A helical binder has to cover greasy side chains on its partner without stranding the charges and backbone groups that lie among them. Here that problem is posed by a largely helical surface on a BlaI/MecI/CopY family transcriptional regulator from Haliscomenobacter sp., and the binder is a 73-residue miniprotein with three helices. Every structure and binding outcome below is a computer prediction, and none has been measured in an experiment.

Target sequence: MKNLPSPHNEGSTPTKSELEILHVLWQFGPSTVRTVNERLNEQREVNYSSTLKLMQLMEIKGLLQRDTNDRSHVYRPAENPEKVQTQVVNGLRDLAFGGSTSRLVMRALGDGSATPDELEEIKRLIEKMQKKG

Starting binder: SRREDGRRLRRILRRIFNRVWRSDEPNIELAWLLATLMAEIRREVAGSPEELEEIEAEDAADAAEEAAEEAAQ

A model of the two together, with the target as the first chain:
């Protein structure tokens, strides 16, 4: 295998439509398909069956999971969708934010997505949290 | 405290996440990485399942307050 696929093209990387659904769930908490669809319709017209189909596919992809009490088909974002970063979770047991996740975020933010002040504060907080407490 | 530092970090990351999400061409990988990092910070600073629930509620309240402030502009 010469090159690993980018997260954008493989695994659990969300599309824009999938991110819209995730954003609703992050903002309003675990929700049914109907509730998600109602929130999406506040911004643009989206039919219920399209939302239902997409959320079912997102569960298959590992982006969503059903709540532990799934009598109403309530969905929440998957805490750790199948991902390259499982090893990062294990490594953080000993440190606040050691390892590759923090480095990837800092590299990506350096392209202008964060202001210089935000970058400095992120760096300061990560370093502070990495000290043994 | 470590919990307070984690909350400050998550606020900054959420602000950046929302900026990325609302751009004309969102960087989907970055948005997802930021959301994932915020989730891992919550788990790292929580000392118990009860504390994790409190932290999740804090983040939901912070996010709702931030959304309300933006809508008021």
């Amino acid at each position: 295998m010469k090159n690993l696929p980018s997260p954008h093209n493989e695994g659990s990387t969300p599309t824009k439509s999938e991110l819209e659904i995730l954003h609703v769930l992050w903002q309003f908490g675990p929700s049914t398909v109907r509730t998600v669809n109602e929130r999406l319709n506040e911004q643009r017209e989206v039919n219920y069956s399209s939302t239902l189909k997409l959320m079912q596919l997102m569960e298959i992809k590992g982006l969503l999971q059903r709540d532990t009490n799934d009598r109403s088909h309530v969905y929440r974002p998957a805490e750790n969708p199948e991902k390259v970063q499982t090893q990062v979770v294990n490594g953080l047991r000993d440190l606040a934010f050691g390892g590759s996740t923090s480095r990837l975020v800092m590299r990506a933010l350096g392209d202008g997505s964060a202001t210089p002040d935000e970058l400095e504060e992120i760096k300061r907080l990560i370093e502070k949290m990495q000290k043994k407490g | 405290s470590r919990r307070e530092d984690g909350r400050r970090l998550r606020r900054i990351l959420r602000r950046i996440f929302n900026r990325v999400w609302r751009s004309d061409e969102p960087n989907i990988e970055l948005a997802w990485l930021l959301a994932t990092l915020m989730a891992e910070i919550r788990r790292e600073v929580a000392g118990s399942p009860e504390e994790l629930e409190e932290i999740e509620a804090e983040d939901a309240a912070d996010a709702a307050e931030e959304a309300a402030e933006e809508a008021a502009q």

Each round makes one or more replacements in the best design so far and is compared with that design.

Round 1 makes L9→W/I16→W/W32→L/E44→M. On the binder's first helix, L9 rests against the target's I122 and L125, and I16 against its L109, S113, A114 and E118. On the second, W32 has no consistent partner and E44 only grazes the target's L95 and A96. The predicted effect is strongly negative, and the starting design stays. The variant cannot be placed reliably on the target. Two new tryptophans may overcrowd the first helix's contact face, but no single replacement can be blamed.

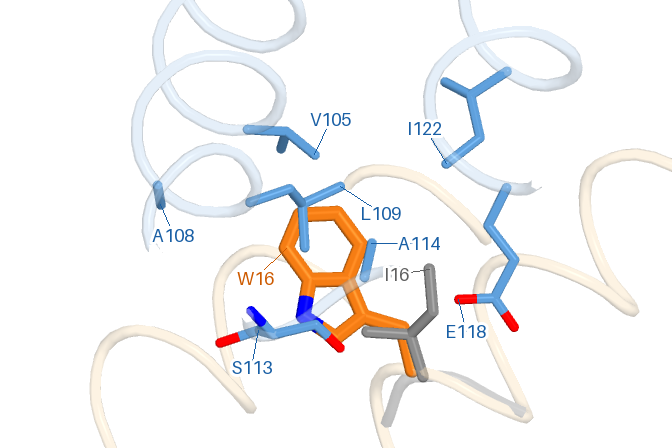
I16→W, laid onto the earlier design's pose near the target's L109, A114 and E118, with the old side chain gray, the new one orange and target residues blue. Throughout, dashed lines are the polar contacts of just the one model drawn; the text goes by what most predictions agree on, which may be fewer bonds.

Round 2 tests R19→Y on the first helix, where the arginine forms a salt bridge with the target's E118 and a hydrogen bond to the backbone of its S113. This is predicted to be strongly deleterious, again leaving no trustworthy model of the complex. Tyrosine lacks arginine's charge and flexible reach, so the likely cause is the loss of a polar anchor.

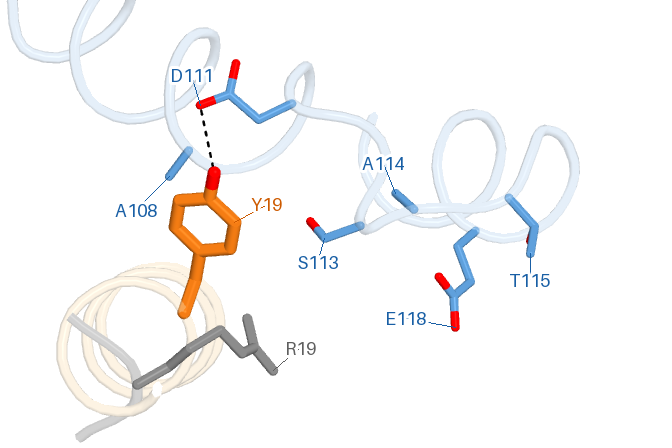
R19→Y beside the target's S113, A114 and E118.

Round 3 moves to the third helix with P49→E, replacing a proline that has no regular contact with the target. The replacement is predicted to be neutral and is not kept. The glutamate finds no partner either, as expected away from the interface.

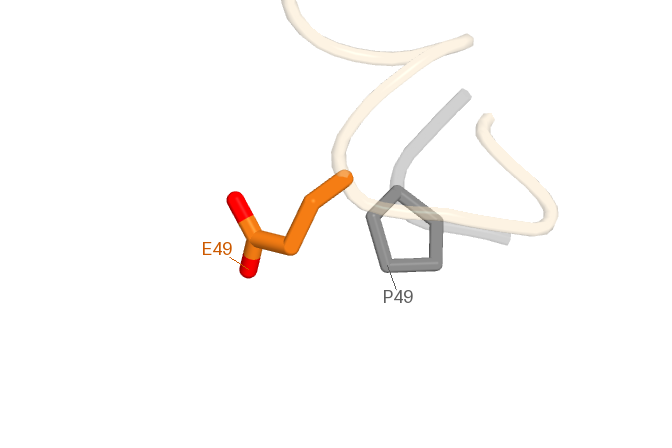
P49→E, with no target residue close enough to be drawn.

Round 4 combines F17→Y/A31→L/L33→F/E40→K. On the first helix, F17 lies against the target's H23 and W26. On the second, A31 has no lasting contact, L33 meets the target's L104 and V105, and E40 brushes its T101. The predicted effect is positive, and this becomes the best design so far.

Y17 keeps its predecessor's contacts, adds the target's Q27 and hydrogen-bonds to its H23. L31 lightly touches the target's L19 and W26, while F33 extends the leucine's reach to the target's V88, L92 and A108. K40 lies along the target's L92 and F97 and donates hydrogen bonds to the backbone of its L92 and L95, which a charged glutamate cannot do. Fuller hydrophobic burial and new polar pairings could both contribute, and their shares cannot be separated.

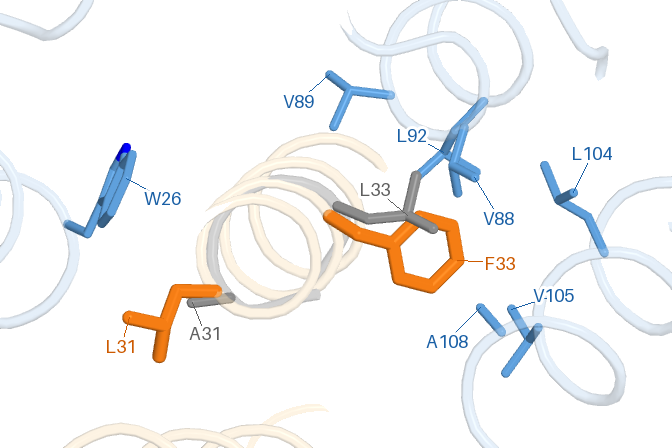
L33→F and A31→L among the target's W26, V88, L92, L104, V105 and A108.

Round 5 tries W32→Y. In the design just adopted, this tryptophan has settled against the target's P14, L22, W26, L63, V84 and V89. The replacement is predicted to be beneficial and is carried forward. Tyrosine retains the target's L22, W26 and V84, gives up the others and picks up its P81. The contacts alone do not explain the gain, though a smaller aromatic ring may sit more comfortably between these target segments.

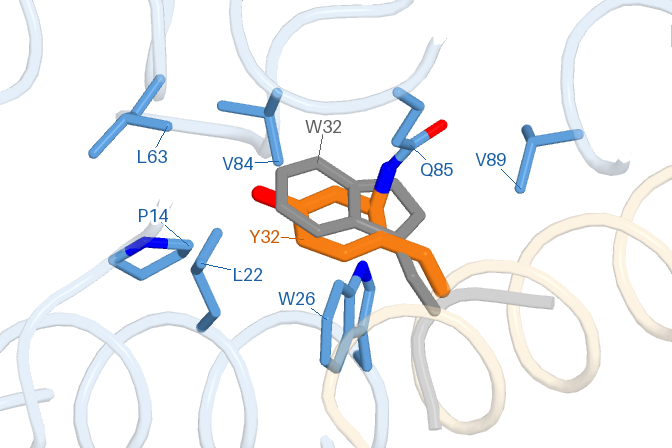
W32→Y among the target's P14, L22, W26, L63, V84 and V89.

Round 6 brings G6→E/R15→Q/Y32→V/L37→I. The binder's G6 and R15 skim the target's M129 and E118, respectively. Y32 sits among the target's L22, W26, P81 and V84, and L37 touches its L92 and V105. Together they have a strongly negative predicted effect and are dropped. E6 leans on the target's M129 and Q15 remains marginal, but V32 loses the target's L22 and P81, and I37 its V105. Poorer filling by these two β-branched residues, which also favor helices less, is a plausible but untested cause.

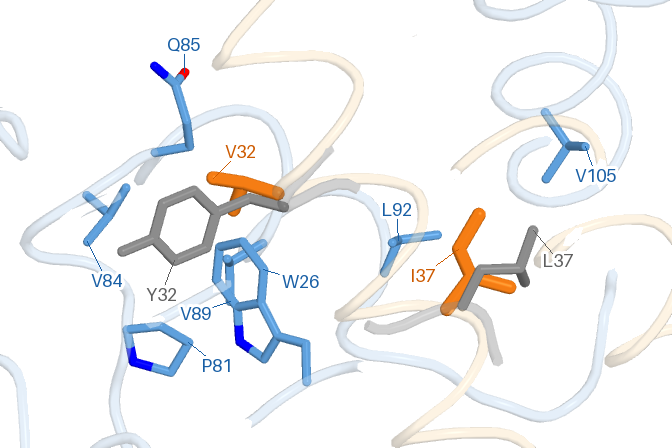
Y32→V and L37→I near the target's W26, V84, L92 and V105.

In round 7, I16→Y changes a residue that now touches the target's A114 and E118. The predicted effect is negative, so isoleucine stays. Tyrosine reaches the target's L109, G112, S113 and A114 and hydrogen-bonds to the S113 backbone, but it leaves E118. At the other end of the site, the binder's I41 loses the target's F97. A bulky ring may shift the binder enough to outweigh its new contacts.

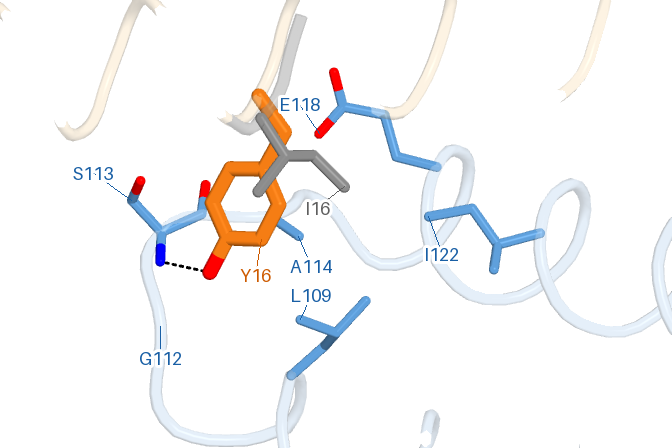
I16→Y beside the target's L109, G112, S113, A114 and E118.

Round 8 makes T36→V on the second helix, where threonine sits against the target's V89 and L92. Exchanging its hydroxyl for a methyl is predicted to be deleterious, and threonine is retained. Valine touches the same residues, so the contacts offer no explanation. The hydroxyl may help locally, for instance by bonding back to its own helix.

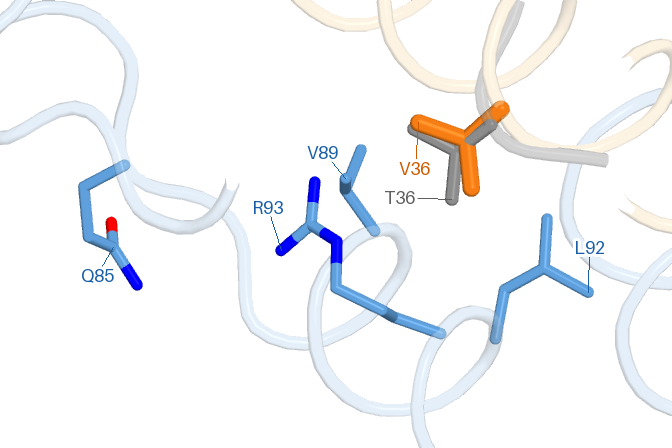
T36→V next to the target's V89 and L92.

Round 9 tests L34→I, at a second-helix position that contacts the target's L109. The prediction is neutral, and leucine remains. Isoleucine meets the same residue, suggesting that this contact accepts either branching pattern.

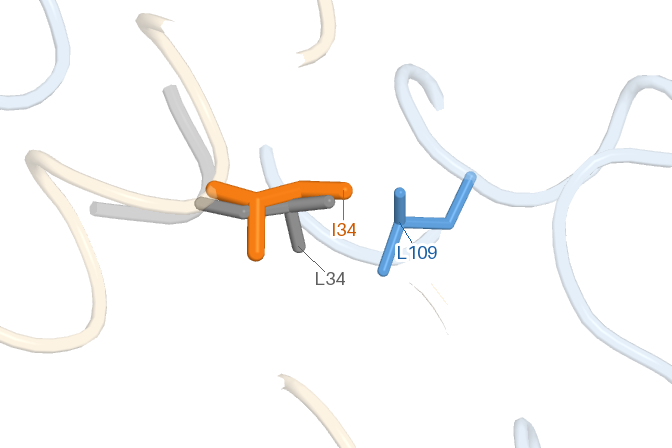
L34→I against the target's L109.

Round 10 spans all three helices with D5→L/E29→L/F33→W/A60→S. D5 lies against the target's L125, K128 and M129, forming a salt bridge with the lysine. E29 grazes the target's V88 and V89, F33 sits among its V88, L92, L104, V105 and A108, and A60 touches its F28. The set is predicted to be strongly deleterious and is discarded.

L5 gives up the salt bridge and the target's L125, while W33 loses the target's V88 and L92. L29 now meets the target's T13, and S60 hydrogen-bonds to the backbone of its F28. The missing charge pair and a poorly fitting indole are both reasonable suspects.

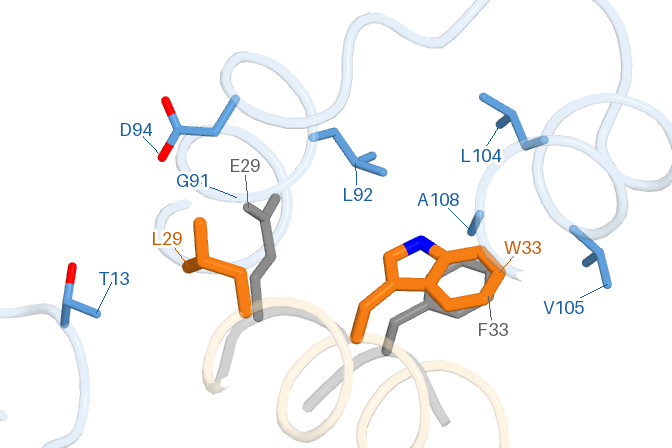
F33→W and E29→L near the target's T13, L92, L104, V105 and A108.

Round 11 tries L30→I, where the binder's leucine makes only glancing contact with the target's A108, L109 and S113. Its predicted effect is negative, and it is not adopted. Isoleucine sits more firmly on the target's L109, but the binder's L37 loses the target's V105. Branching close to the backbone may disturb how the second helix is seated.

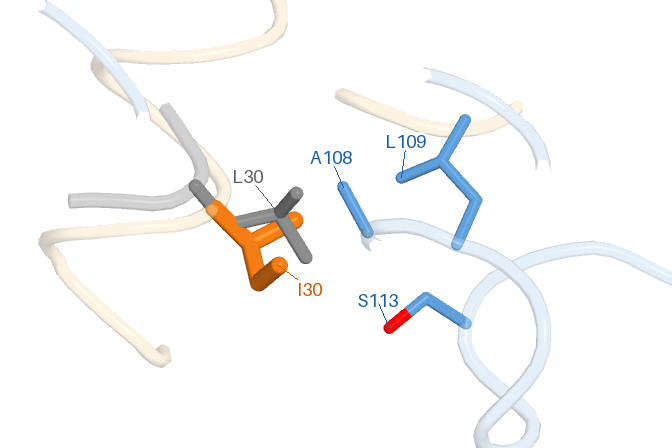
L30→I beside the target's A108, L109 and S113.

Round 12 makes A60→M on the third helix, where alanine rests on the target's F28. The longer side chain is predicted to be deleterious, so alanine stays. Methionine contacts the target's G29 instead, which suggests too little room for it against the F28 ring.

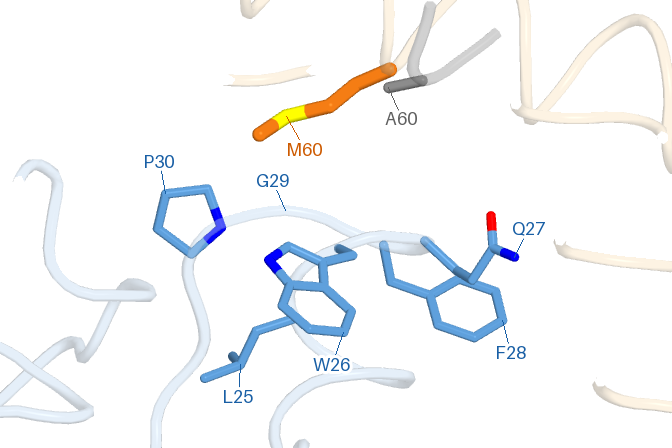
A60→M near the target's F28 and G29.

Round 13 tests A64→M, one turn further along, where alanine just brushes the target's F28. Here the predicted effect is neutral, and the best design so far is unchanged. Methionine reaches the target's F28 and R39, but these peripheral contacts may be too exposed to repay fixing a flexible side chain in place.

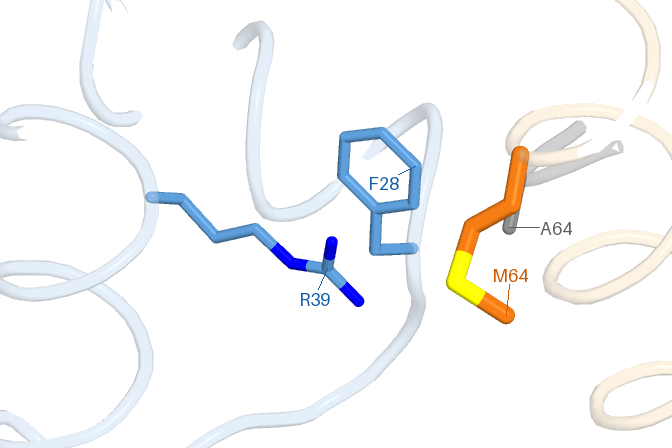
A64→M beside the target's F28 and R39.

In round 14, E29→D shortens a binder side chain that lightly touches the target's V88 and V89. The change is predicted to be neutral and is left behind. Aspartate keeps the charge and meets the target's T86, apparently trading one minor contact for another.

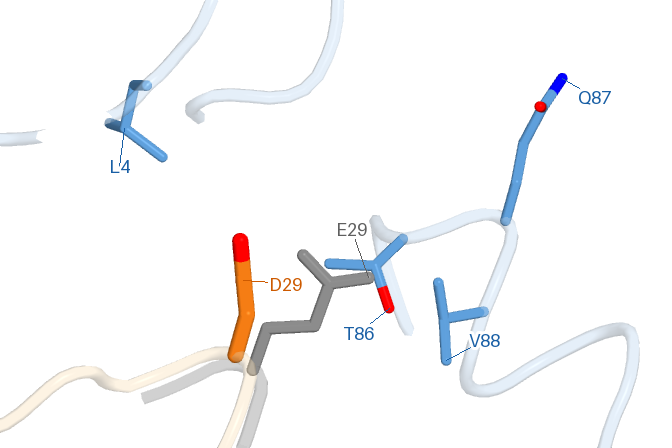
E29→D near the target's T86 and V88.

Round 15 combines I16→V/Y17→K/Y32→W/L34→I. I16 touches the target's A114 and E118, and Y17 lies against its H23, W26 and Q27, hydrogen-bonding to the histidine. Y32 contacts the target's L22, W26, P81 and V84, and L34 its L109. The predicted effect is negative, and none is kept.

V16 trades the target's E118 for S113, and K17 loses the hydrogen bond and only skims the tyrosine's partners. W32 adds the target's P14 and V89, while I34 keeps its L109. Since L34→I is neutral alone and Y32→W undoes an earlier gain, the tryptophan probably contributes, perhaps alongside both first-helix changes.

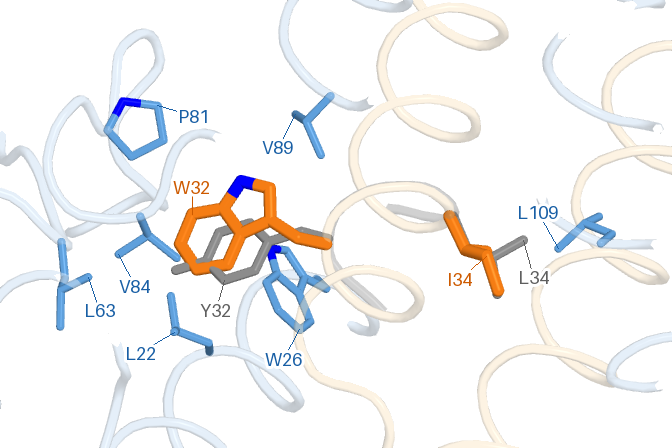
Y32→W and L34→I with the target's L22, W26, P81, V84 and L109.

Round 16 makes R2→T/L9→V/E29→Y/Y32→I. R2 hydrogen-bonds to the backbone of the target's M129, and L9 touches its I122 and L125. E29 grazes the target's V88 and V89, while Y32 lies among its L22, W26, P81 and V84. The combination is predicted to be deleterious and is set aside.

T2 touches the target's M129 without the hydrogen bond, V9 keeps the leucine's partners, and Y29 meets the target's L19. I32 shifts to the target's L19, W26, Q85 and V88, and the binder's Y17 slips off the target's W26 and Q27. Losing the ring at position 32 may rearrange this region, although the round does not isolate it.

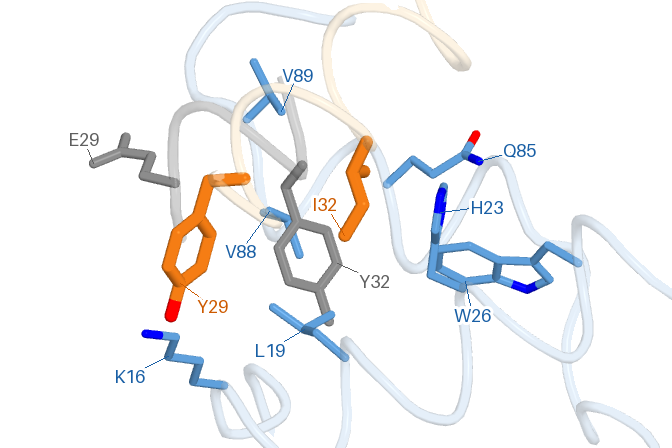
Y32→I and E29→Y among the target's L19, W26, Q85 and V88.

Round 17 tries N18→A on the first helix, where asparagine sits at the fringe of the target's H23 and Q27. The predicted effect is neutral, and asparagine remains. Alanine makes no persistent contact, so the amide seems to contribute little.

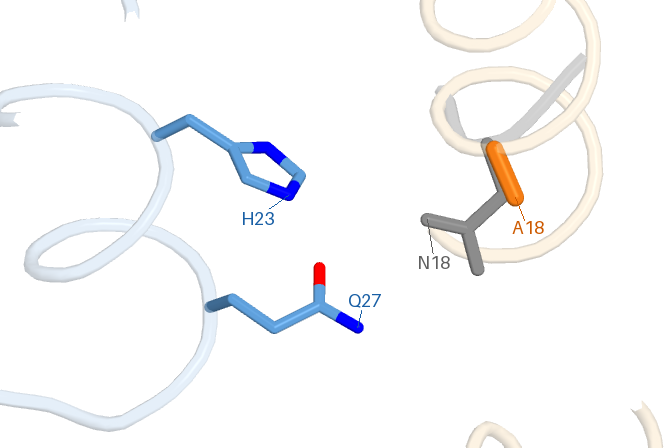
N18→A near the target's H23 and Q27.

Round 18 brings Y17→F/E29→T/F33→L/T36→V. Y17 touches the target's H23, W26 and Q27 and hydrogen-bonds to H23, while E29 brushes its V88 and V89. F33 contacts the target's V88, L92, L104, V105 and A108, and T36 its V89 and L92. A strongly negative effect is predicted, and the set is rejected.

F17 loses the hydrogen bond and the target's Q27, T29 has no stable partner, L33 keeps only the target's V88, and V36 just grazes its V89. The binder's K40, though unchanged, also loses its backbone hydrogen bonds. T36→V is deleterious alone, and the smaller residue at 33 may further loosen the second helix's hold.

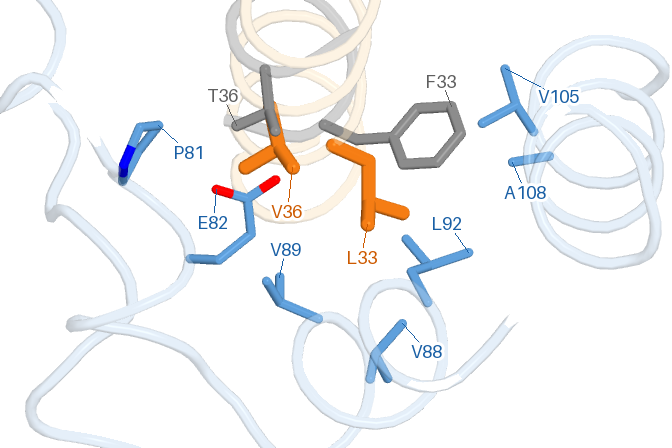
F33→L and T36→V among the target's V88, V89, L92, V105 and A108.

Round 19 makes N18→S, replacing the asparagine that skims the target's H23 and Q27. This is predicted to be neutral and is not carried forward. Like alanine, serine finds no regular partner, consistent with a position that matters little to the interface.

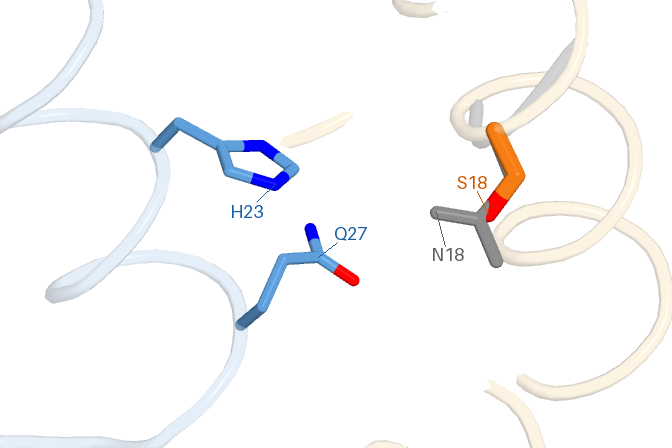
N18→S near the target's H23 and Q27.

The best design overall is the one from round 5, carrying F17→Y/A31→L/W32→Y/L33→F/E40→K. Its complex is modelled with confidence, and its predicted binding is much better than that of the starting design.

Final binder: SRREDGRRLRRILRRIYNRVWRSDEPNIELLYFLATLMAKIRREVAGSPEELEEIEAEDAADAAEEAAEEAAQ

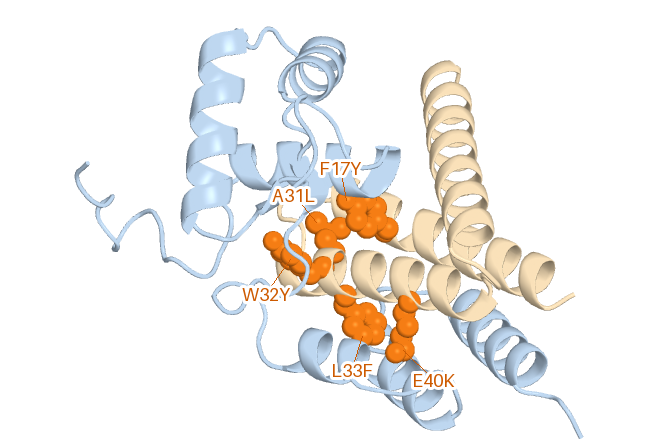
The whole final complex, with the target pale blue, the binder pale orange and the side chains that differ from the start as orange spheres.

For this target, the predictions favor a second helix with well-fitted aromatic rings. At binder position 32 they prefer tyrosine to tryptophan against the target's L22, W26, P81 and V84. At 33, the best design has phenylalanine spanning the target's V88, L92, L104, V105 and A108. Around these, the predictions prefer leucine to isoleucine at 30, threonine to valine at 36 and alanine to methionine at 60.

Polar anchors border this hydrophobic center. The best supported is the binder's R19, which pairs with the target's E118 and S113 backbone. The favored design also sets Y17 against the target's H23, K40 against the backbone of its L92 and L95, and D5 against its K128. These, like F33 and L31, are tested only in groups. Aliphatic side chains at binder positions 9, 12 and 16 cover the target's helix from E118 to L125, while positions 18, 29, 34, 49 and 64 tolerate the single replacements tried.

The predictions argue against removing the arginine at 19, putting a large ring at 16, or assuming that a bigger or greasier side chain will help. Here, how a residue fits appears to matter more than how many neighbors it touches.